Student: I'd like to learn which surface of this target a binder covers, and what improves the fit. The target is a bacterial DUF1918 domain-containing protein, and the starting binder is a nanobody.
Target sequence: MFAQVGDRIVVDGIHHEGDRRAGVITAVRHADGAPPYEVRWLDDGRKSLIFPGDEAEIEHSSPTGSKV
Starting nanobody: QVQLQESGGGLVQPGGSLRLSCAASGSISSFASTGWYRQPPGKQREWVATIFKSGKLDYADSVKGRFAISRDNAKNTVYLQMNDLKPEDTAVYYCNAEDMSPGSWGQGTQVTVSS

Modelled complex:
């Protein structure tokens, strides 16, 4: 699993929708992007140190079209 | 989709101050979070500070006590007040707004702290 600061993490329930939780990755401690990640959850702003399992998805997010 | 525009960057001496602005084309208060990130030259992007929809504030340890994030909902603008600036604060600063859908980033503003 690989992530960068600014990426989103989404954790879904295995069965049916409804229990999705999204957060933003605010720190990656390993230089190669390996877990764990510091995550600030969008729903409550709490910080967690996360070792994502197979049910977690990283959504890569970065400034589009860096310029000038 | 909301567009974000950063401003307020520039060249300052160590110990100086700058105030960055992130102006949104729509309602900034509807996002779950609005935050600042920075990318120093030749380094990976770092998180700086976030203001959540509730008004909760959070900061990276490296900027606590020196930087302050705030939001003006009437102007759809989020600010980053940067005090006691150090050479290691040199970076392109990006504003980002997030919710349950993929969010928006600004184009960045350069901050240079150099003698």
């Amino acid at each position: 699993m690989f992530a960068q600061v600014g990426d989103r993490i989404v954790v879904d329930g295995i069965h049916h929708e409804g229990d999705r939780r999204a957060g933003v990755i605010t720190a990656v401690r390993h230089a190669d992007g390996a877990p764990p990640y510091e995550v600030r959850w969008l729903d409550d702003g709490r910080k967690s140190l996360i070792f994502p399992g197979d049910e977690a998805e990283i959504e890569h997010s970065s400034p589009t079209g860096s310029k000038v | 989709q909301v567009q974000l525009q950063e401003s307020g960057g520039g060249l300052v001496q160590p110990g100086g101050s700058l105030r960055l602005s992130c102006a949104a084309s729509g309602s900034i208060s509807s996002f779950a979070s609005t935050g600042w990130y920075r990318q120093p030259p030749g380094k990976q992007r770092e998180w700086v500070a976030t203001i959540f929809k509730s008004g909760k504030l959070d900061y990276a340890d490296s900027v606590k006590g020196r930087f302050a994030i705030s939001r003006d909902n009437a102007k759809n603008t989020v600010y980053l007040q940067m005090n006691d600036l150090k050479p290691e604060d040199t970076a392109v600063y990006y504003c980002n707004a997030e919710d349950m859908s993929p969010g928006s980033w600004g184009q960045g503003t350069q901050v240079t702290v150099s003698s």

Tutor: The nanobody covers a patch of strands and loops rich in positive charge: the target's Arg8, Arg20, Arg21 and Arg40 lie there, with Val24 and Leu42 as greasy spots between them and Ser61 to Pro63 at one edge. Residues are counted straight along each chain, not by an antibody scheme. On the binder, Glu98 in CDR3 forms a salt bridge with Arg8, and Asp58 in CDR2 forms one with Arg40. Lys56 reaches the backbone of Gly45, while the framework's Trp47 and Trp105 pack at the sides. The structures and the outcomes alike are computed; nobody has tested any of these effects at the bench.

Student: Take this design as the baseline. What does the mutant with Phe52 to Tyr and Glu98 to Ser do?

Tutor: It is predicted to be severely damaging, so the baseline stays. Phe52, in CDR2, packs on the target's Arg40 and Gly45. Glu98 packs on Arg8, Val24 and Leu42 besides its salt bridge. The model finds no trustworthy placement for the mutant, so its new contacts can't be read. Ser is short and uncharged, so losing the charge pairing with Arg8 is a likely cause, though the two swaps came together.

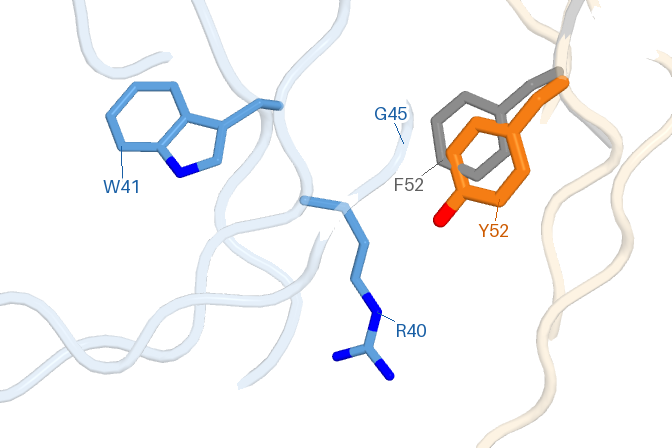
Phe52 to Tyr, with the old side chain gray, the new one orange and the target's Arg40, Trp41 and Gly45 blue, laid onto the earlier pose. Each close-up shows one of several predicted models, with close polar atoms joined by dashes; a bond that most other predictions lack is treated as absent in the text.

Student: And Glu98 to Thr with Pro102 to Tyr, both in CDR3?

Tutor: Computed binding goes down sharply, and the baseline is unchanged. Pro102 only grazes the target's Arg8, whereas Glu98 is bonded to it. Again the complex has no reliable pose. Thr carries no charge to answer Arg8, which may explain the drop, but Tyr102 could share the blame.

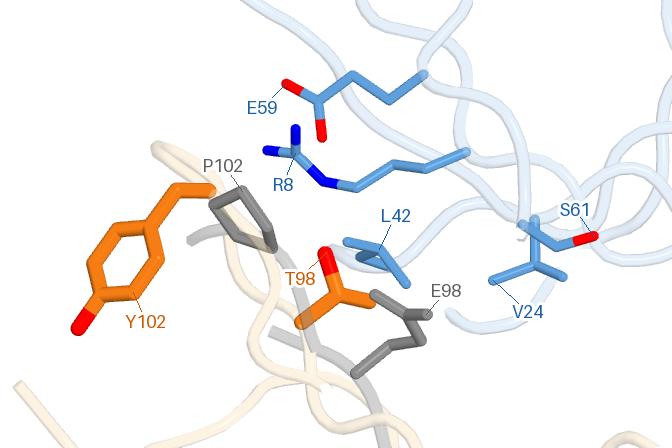
Glu98 to Thr and Pro102 to Tyr, near the target's Arg8, Val24, Leu42, Glu59 and Ser61.

Student: What about Ser33 to Asp in CDR1 plus Tyr59 to Arg beside CDR2's Asp58?

Tutor: This mutant is less likely to bind, by the model, and is not carried forward. Position 33 touches the target's Leu42 only lightly before and after, and position 59 has no lasting contact either way. The changes are elsewhere: Asp58 pairs with Lys47 and Glu98 with Arg40, but Ala32 loses Leu42 and Trp47 loses Arg40. Perhaps the added charges disturb the existing pairings; the swapped residues' own contacts don't explain the result.

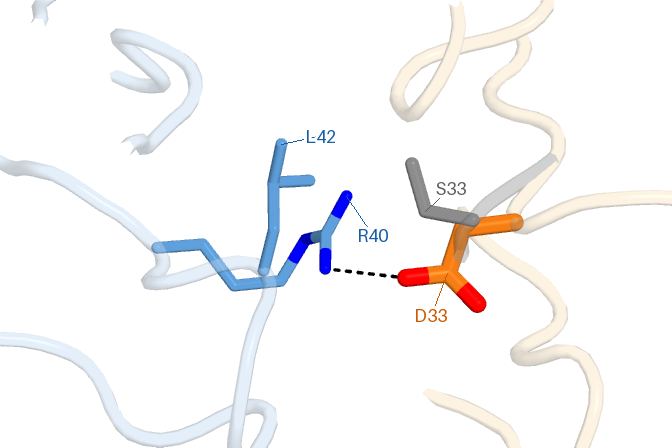
Ser33 to Asp, near the target's Arg40 and Leu42.

Student: Next, Asp58 to Lys and Tyr59 to Ser.

Tutor: The swaps are predicted to destabilize the complex badly, so the baseline holds. Asp58 starts in a salt bridge with the target's Arg40; Tyr59 has no steady partner. No dependable pose emerges for the mutant. Lys puts a positive charge where a negative one faced Arg40, so repulsion is a reasonable inference.

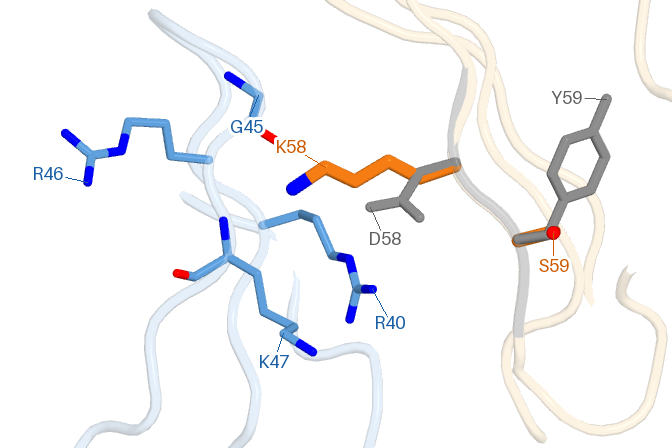
Asp58 to Lys and Tyr59 to Ser, laid onto the earlier pose near the target's Arg40, Gly45, Arg46 and Lys47.

Student: Suppose two small-to-large or ring-for-ring changes are made: Ala32 to Trp and Phe52 to Trp.

Tutor: They are predicted to be tolerated, with binding about level, and the baseline is kept. Trp32 still packs on the target's Leu42, and Trp52 spreads over Arg40, Trp41, Leu42 and Gly45. Against that, Glu98 no longer packs on Arg8, Met100 loses its backbone bond there, and Lys56 sits near the like-charged Arg40. The gains and losses may simply cancel.

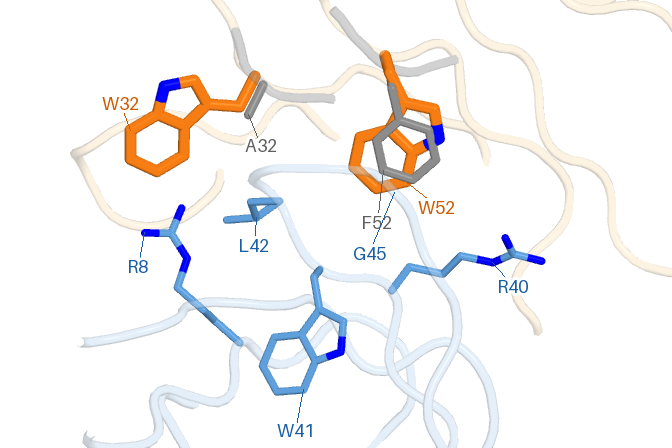
Ala32 to Trp and Phe52 to Trp, near the target's Arg8, Arg40, Trp41, Leu42 and Gly45.

Student: How does Ser33 to Asn with Glu98 to Ser fare?

Tutor: Much worse than the baseline, which remains: the pair is predicted to be highly damaging. Ser33 has little contact to lose, while Glu98 has its bridge to the target's Arg8. The mutant's pose can't be trusted. The missing negative charge is the likelier problem, though this pair can't prove it.

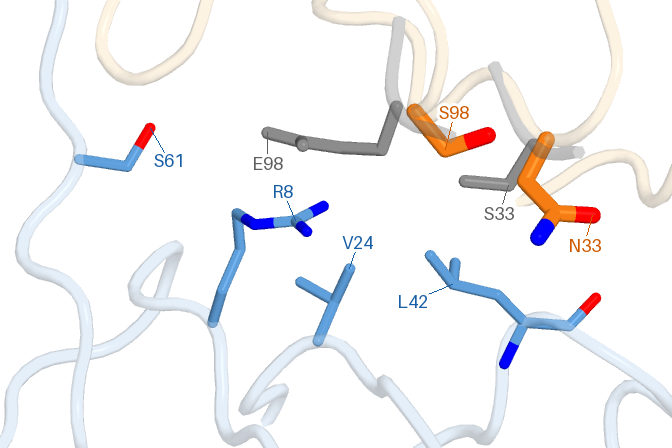
Ser33 to Asn and Glu98 to Ser, laid onto the earlier pose near the target's Arg8, Val24, Leu42 and Ser61.

Student: Then Glu98 to Asn and its neighbor Asp99 to Met?

Tutor: By the model, this mutant is far less likely to bind, and the baseline stands. Asp99 holds the target's Arg8 through its backbone, and Glu98 through its charged side chain. With both replaced, no credible pose is found. Asn is polar but neutral, so it can't restore the salt bridge; what Met99 adds to the harm is unknown.

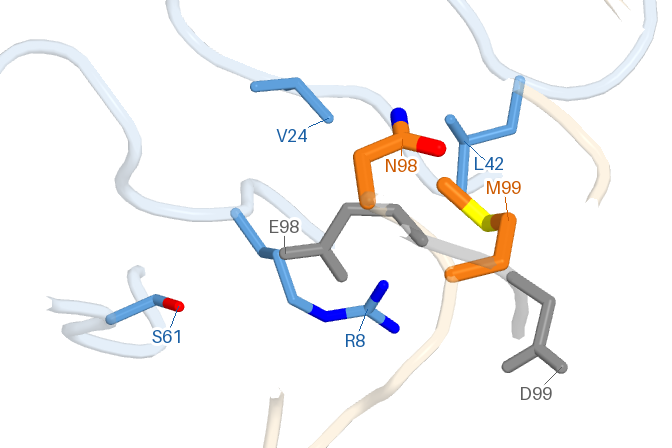
Glu98 to Asn and Asp99 to Met, laid onto the earlier pose near the target's Arg8, Val24, Leu42 and Ser61.

Student: Here Glu98 stays, but Asp99 becomes Tyr and Ser101 becomes Trp.

Tutor: A large fall in computed binding follows, and the baseline doesn't move. Both original residues make backbone hydrogen bonds to the target's Arg8. The mutant has no confident placement, so whether those bonds survive is unclear. Two bulky rings may not fit this close to the target.

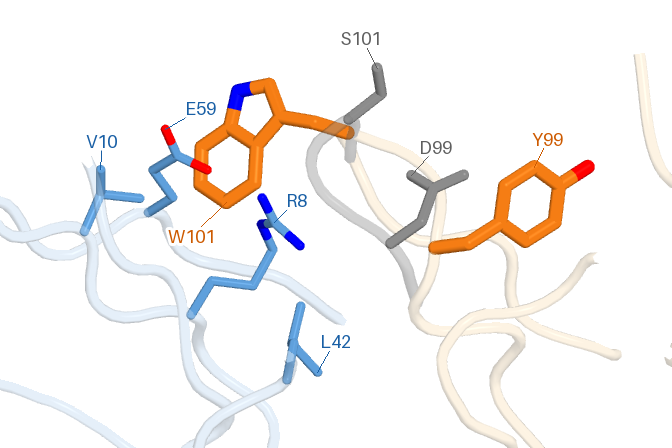
Asp99 to Tyr and Ser101 to Trp, laid onto the earlier pose near the target's Arg8, Val10, Leu42 and Glu59.

Student: What if Ser33 becomes Arg and Glu98 becomes Gln?

Tutor: That is predicted to be strongly damaging; the baseline carries on. Gln is close to Glu in size but neutral, so it can't form the salt bridge with the target's Arg8. Arg33 also brings positive charge to an arginine-rich surface. Either could contribute, and no reliable pose is available to separate them.

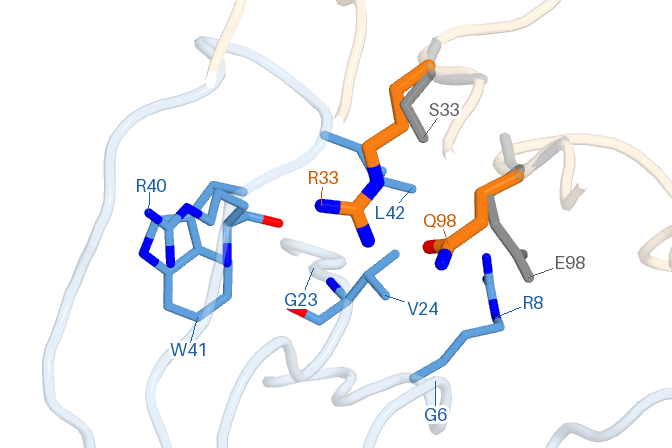
Ser33 to Arg and Glu98 to Gln, laid onto the earlier pose near the target's Gly6, Arg8, Gly23, Val24, Arg40, Trp41 and Leu42.

Student: Consider smaller, polar residues in CDR3: Asp99 to Ser and Ser101 to Asn.

Tutor: This pair is predicted to be advantageous, and the mutant becomes the new baseline. Ser99 and Asn101 both keep the backbone hydrogen bonds to the target's Arg8 that their predecessors made. The listed contacts are therefore the same, and they don't explain the gain.

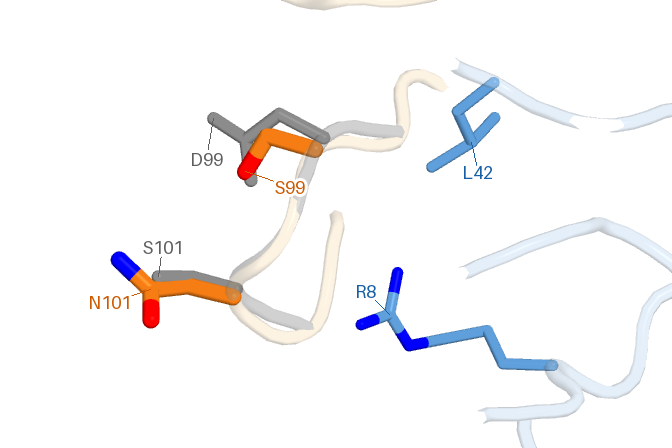
Asp99 to Ser and Ser101 to Asn, near the target's Arg8 and Leu42.

Student: On that baseline, try Phe52 to Tyr again, now with Pro102 to Gly.

Tutor: Computed binding goes up, and both swaps are carried forward. Tyr52 packs on the target's Gly45 but no longer on Arg40, and Gly102 still just brushes Arg8. Asn101 even loses its backbone bond to Arg8, so contacts don't account for the improvement. Tyr52 is evidently acceptable here, which adds to the suspicion that Glu98 to Ser caused the trouble in the first mutant.

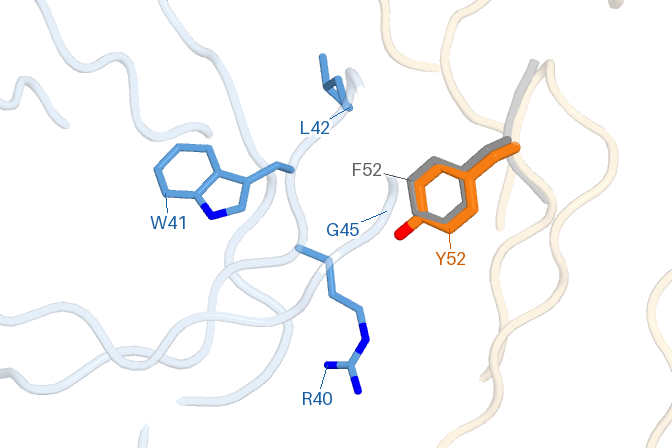
Phe52 to Tyr, near the target's Arg40, Trp41, Leu42 and Gly45.

Student: Now Tyr52 to Leu, with Gly102 back to Pro?

Tutor: The mutant is predicted to be damaging, so the baseline keeps Tyr52 and Gly102. Leu52 still packs on the target's Gly45, and Pro102 packs on Arg8. However, Lys56 loses its hydrogen bonds to the backbone of Asp44 and Gly45, and Trp47 comes off Arg40. Those lost anchors may outweigh the extra touch at Arg8.

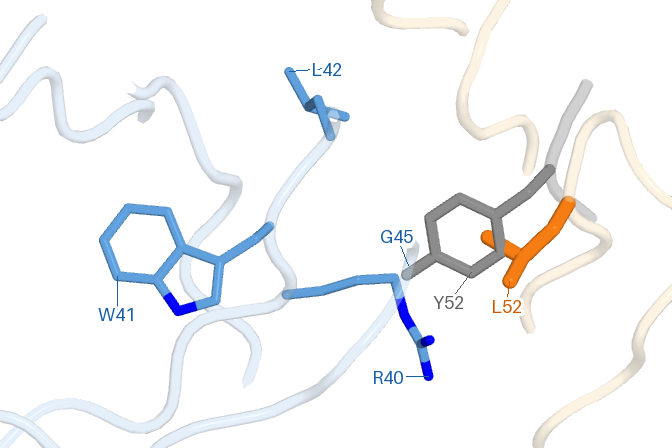
Tyr52 to Leu, near the target's Arg40, Trp41, Leu42 and Gly45.

Student: What do Thr34 to Leu in CDR1 and Ser104 to Gln in CDR3 do?

Tutor: They are predicted to stabilize the complex, and the baseline now includes them. Neither position has a steady target contact before or after. Any benefit must be indirect, and the contacts don't show how it arises.

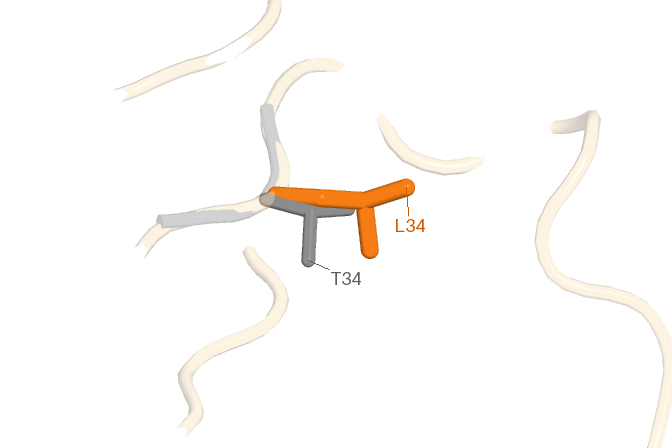
Thr34 to Leu, with no target residue close enough to be drawn.

Student: And Tyr52 to Ser together with Ser99 to Leu?

Tutor: Binding is predicted to drop steeply, leaving the baseline as it was. Leu99 keeps the backbone bond to the target's Arg8, but Ser52 has no steady contact where Tyr52 packed on Gly45. Lys56 also lets go of Gly45's backbone, and Trp47 of Arg40. Ser is probably too small to fill Tyr's place, though Leu99 isn't cleared.

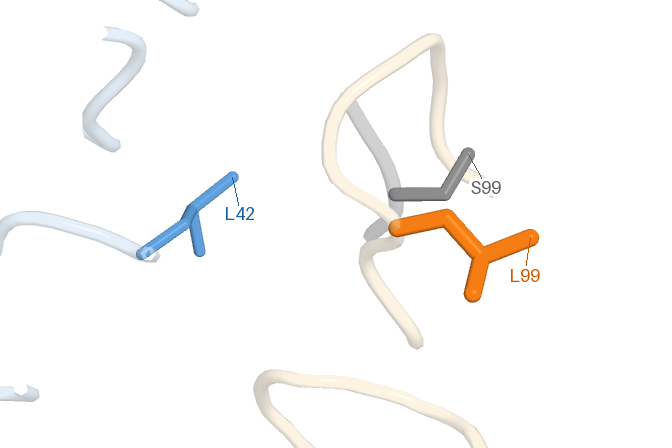
Ser99 to Leu, near the target's Leu42.

Student: Could Ala32 to Ile and Gly103 to Glu work?

Tutor: The model calls this mutant far less likely to bind, and the baseline persists. Ala32 packs on the target's Leu42, and Gly103 lightly touches Arg8. Glu103 has the right charge for Arg8, yet no believable pose results. The contacts give no clear reason, and the two swaps can't be separated.

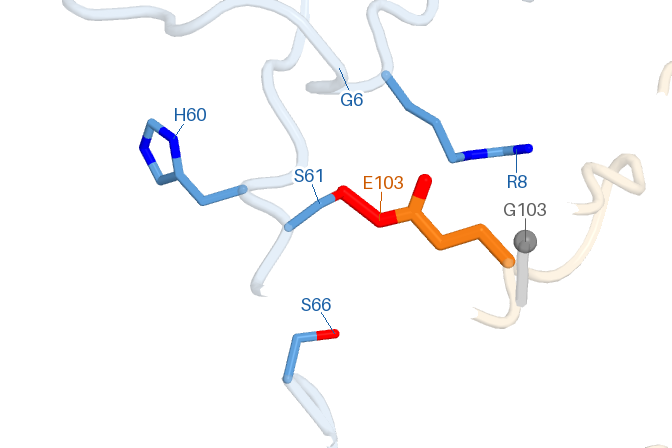
Gly103 to Glu, near the target's Gly6, Arg8, His60, Ser61 and Ser66.

Student: Let's hear about Ala32 to Thr and Asp58 to Phe.

Tutor: Predicted binding suffers heavily, and the baseline is retained. Thr32 still packs on the target's Leu42. Phe58 packs on Arg40 and Gly45, but it has no charge, so the salt bridge with Arg40 is gone. Lys56 loses Gly45's backbone as well. The lost charge pairing is a plausible cause, even with Tyr52 gaining a bond to Trp41's backbone.

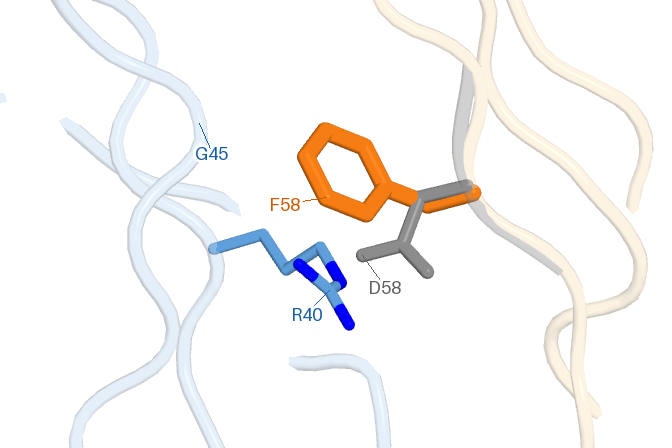
Asp58 to Phe, near the target's Arg40 and Gly45.

Student: What happens with Tyr52 to Trp and Gly102 to Trp?

Tutor: The change is predicted to be damaging, so the baseline stays put. Trp52 covers more of the target, packing on Arg40, Leu42 and Gly45, while Trp102 barely meets Arg8. Meanwhile Met100 comes away from Arg21 and Ala22, and Lys56 sits near Arg40, like charge by like charge. Those costs may exceed what the larger ring gains.

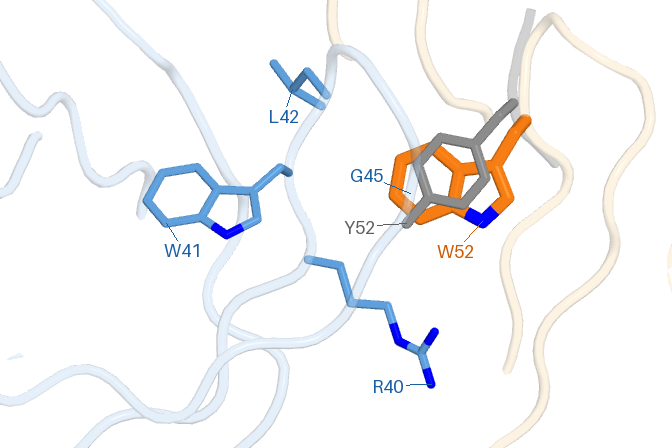
Tyr52 to Trp, near the target's Arg40, Trp41, Leu42 and Gly45.

Student: Ala32 to Gly and Asp58 to Glu keeps the charge at 58. Does that matter?

Tutor: Computed binding still goes down, and the baseline is not replaced. Glu58 does keep the salt bridge with the target's Arg40. But Lys56 loses its bond to Gly45's backbone, and Gly32, with no side chain, hardly touches Leu42. Either loss may contribute.

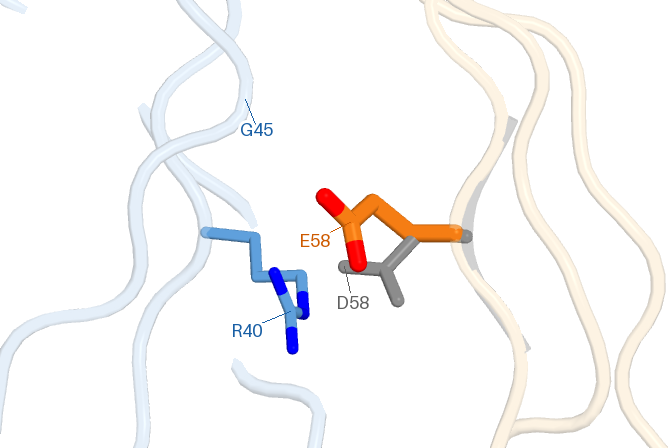
Asp58 to Glu, near the target's Arg40 and Gly45.

Student: And Tyr52 to Gln with Asp58 to Ser?

Tutor: It is predicted to destabilize the complex greatly, so the baseline survives. Gln52 still packs on the target's Gly45, and Ser58 hydrogen-bonds to Arg40. Ser is neutral, though, so a salt bridge becomes a weaker kind of contact, and Lys56 now lies near Arg40 without Asp58's charge to offset it. That is a likely reason, with Gln52 a possible accomplice.

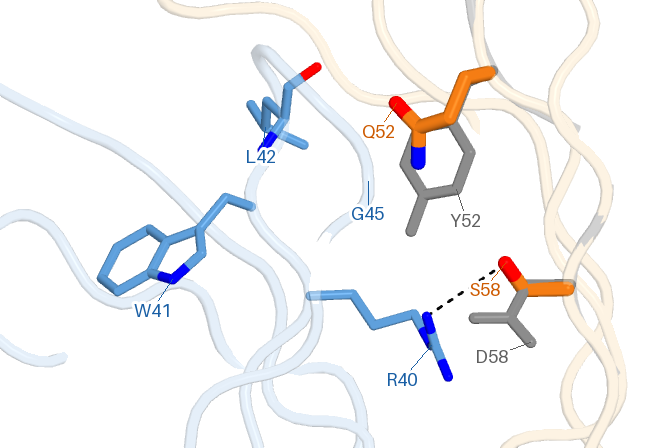
Tyr52 to Gln and Asp58 to Ser, near the target's Arg40, Trp41, Leu42 and Gly45.

Student: So which design is best overall?

Tutor: The baseline with Leu34, Tyr52, Ser99, Asn101, Gly102 and Gln104. By the model, it is far more likely to bind than the starting nanobody.
Best design: QVQLQESGGGLVQPGGSLRLSCAASGSISSFASLGWYRQPPGKQREWVATIYKSGKLDYADSVKGRFAISRDNAKNTVYLQMNDLKPEDTAVYYCNAESMNGGQWGQGTQVTVSS

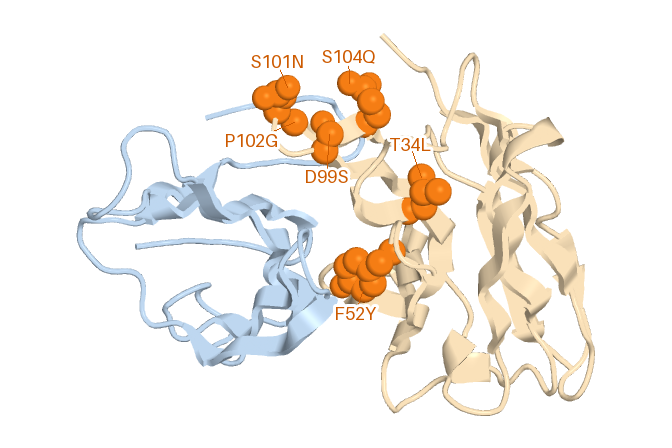
The whole complex, with the target pale blue, the binder pale orange and the side chains that differ from the start as orange spheres.

Student: What does this target want from a binder?

Tutor: The predictions favor negative charge facing its arginines. Keep Glu98 for the target's Arg8: Ser, Thr, Asn and Gln all do far worse there, though always alongside another swap. Keep Asp58 for Arg40: Lys, Phe and Ser fall far behind, and Glu, which holds the bridge, is still worse in its pairing.

At 52, Tyr on Gly45 is favored; Leu, Trp, Ser and Gln all lose ground to it in their pairs. Lys56 should stay free to hold Gly45's backbone, a bond missing from several weaker mutants. At 32, small Ala suits Leu42, although Trp is tolerated in one pairing.

In CDR3, Ser99, Asn101 and Gly102 are favored, and bulk at 99 and 101 together looks risky. Met100 lies along Arg20, Arg21 and Ala22, while Trp47 and Trp105 frame the patch; none of these three is ever swapped, so their importance is inferred from contacts alone. Above all, avoid neutralizing the acids, and don't assume that more contact means better predicted binding.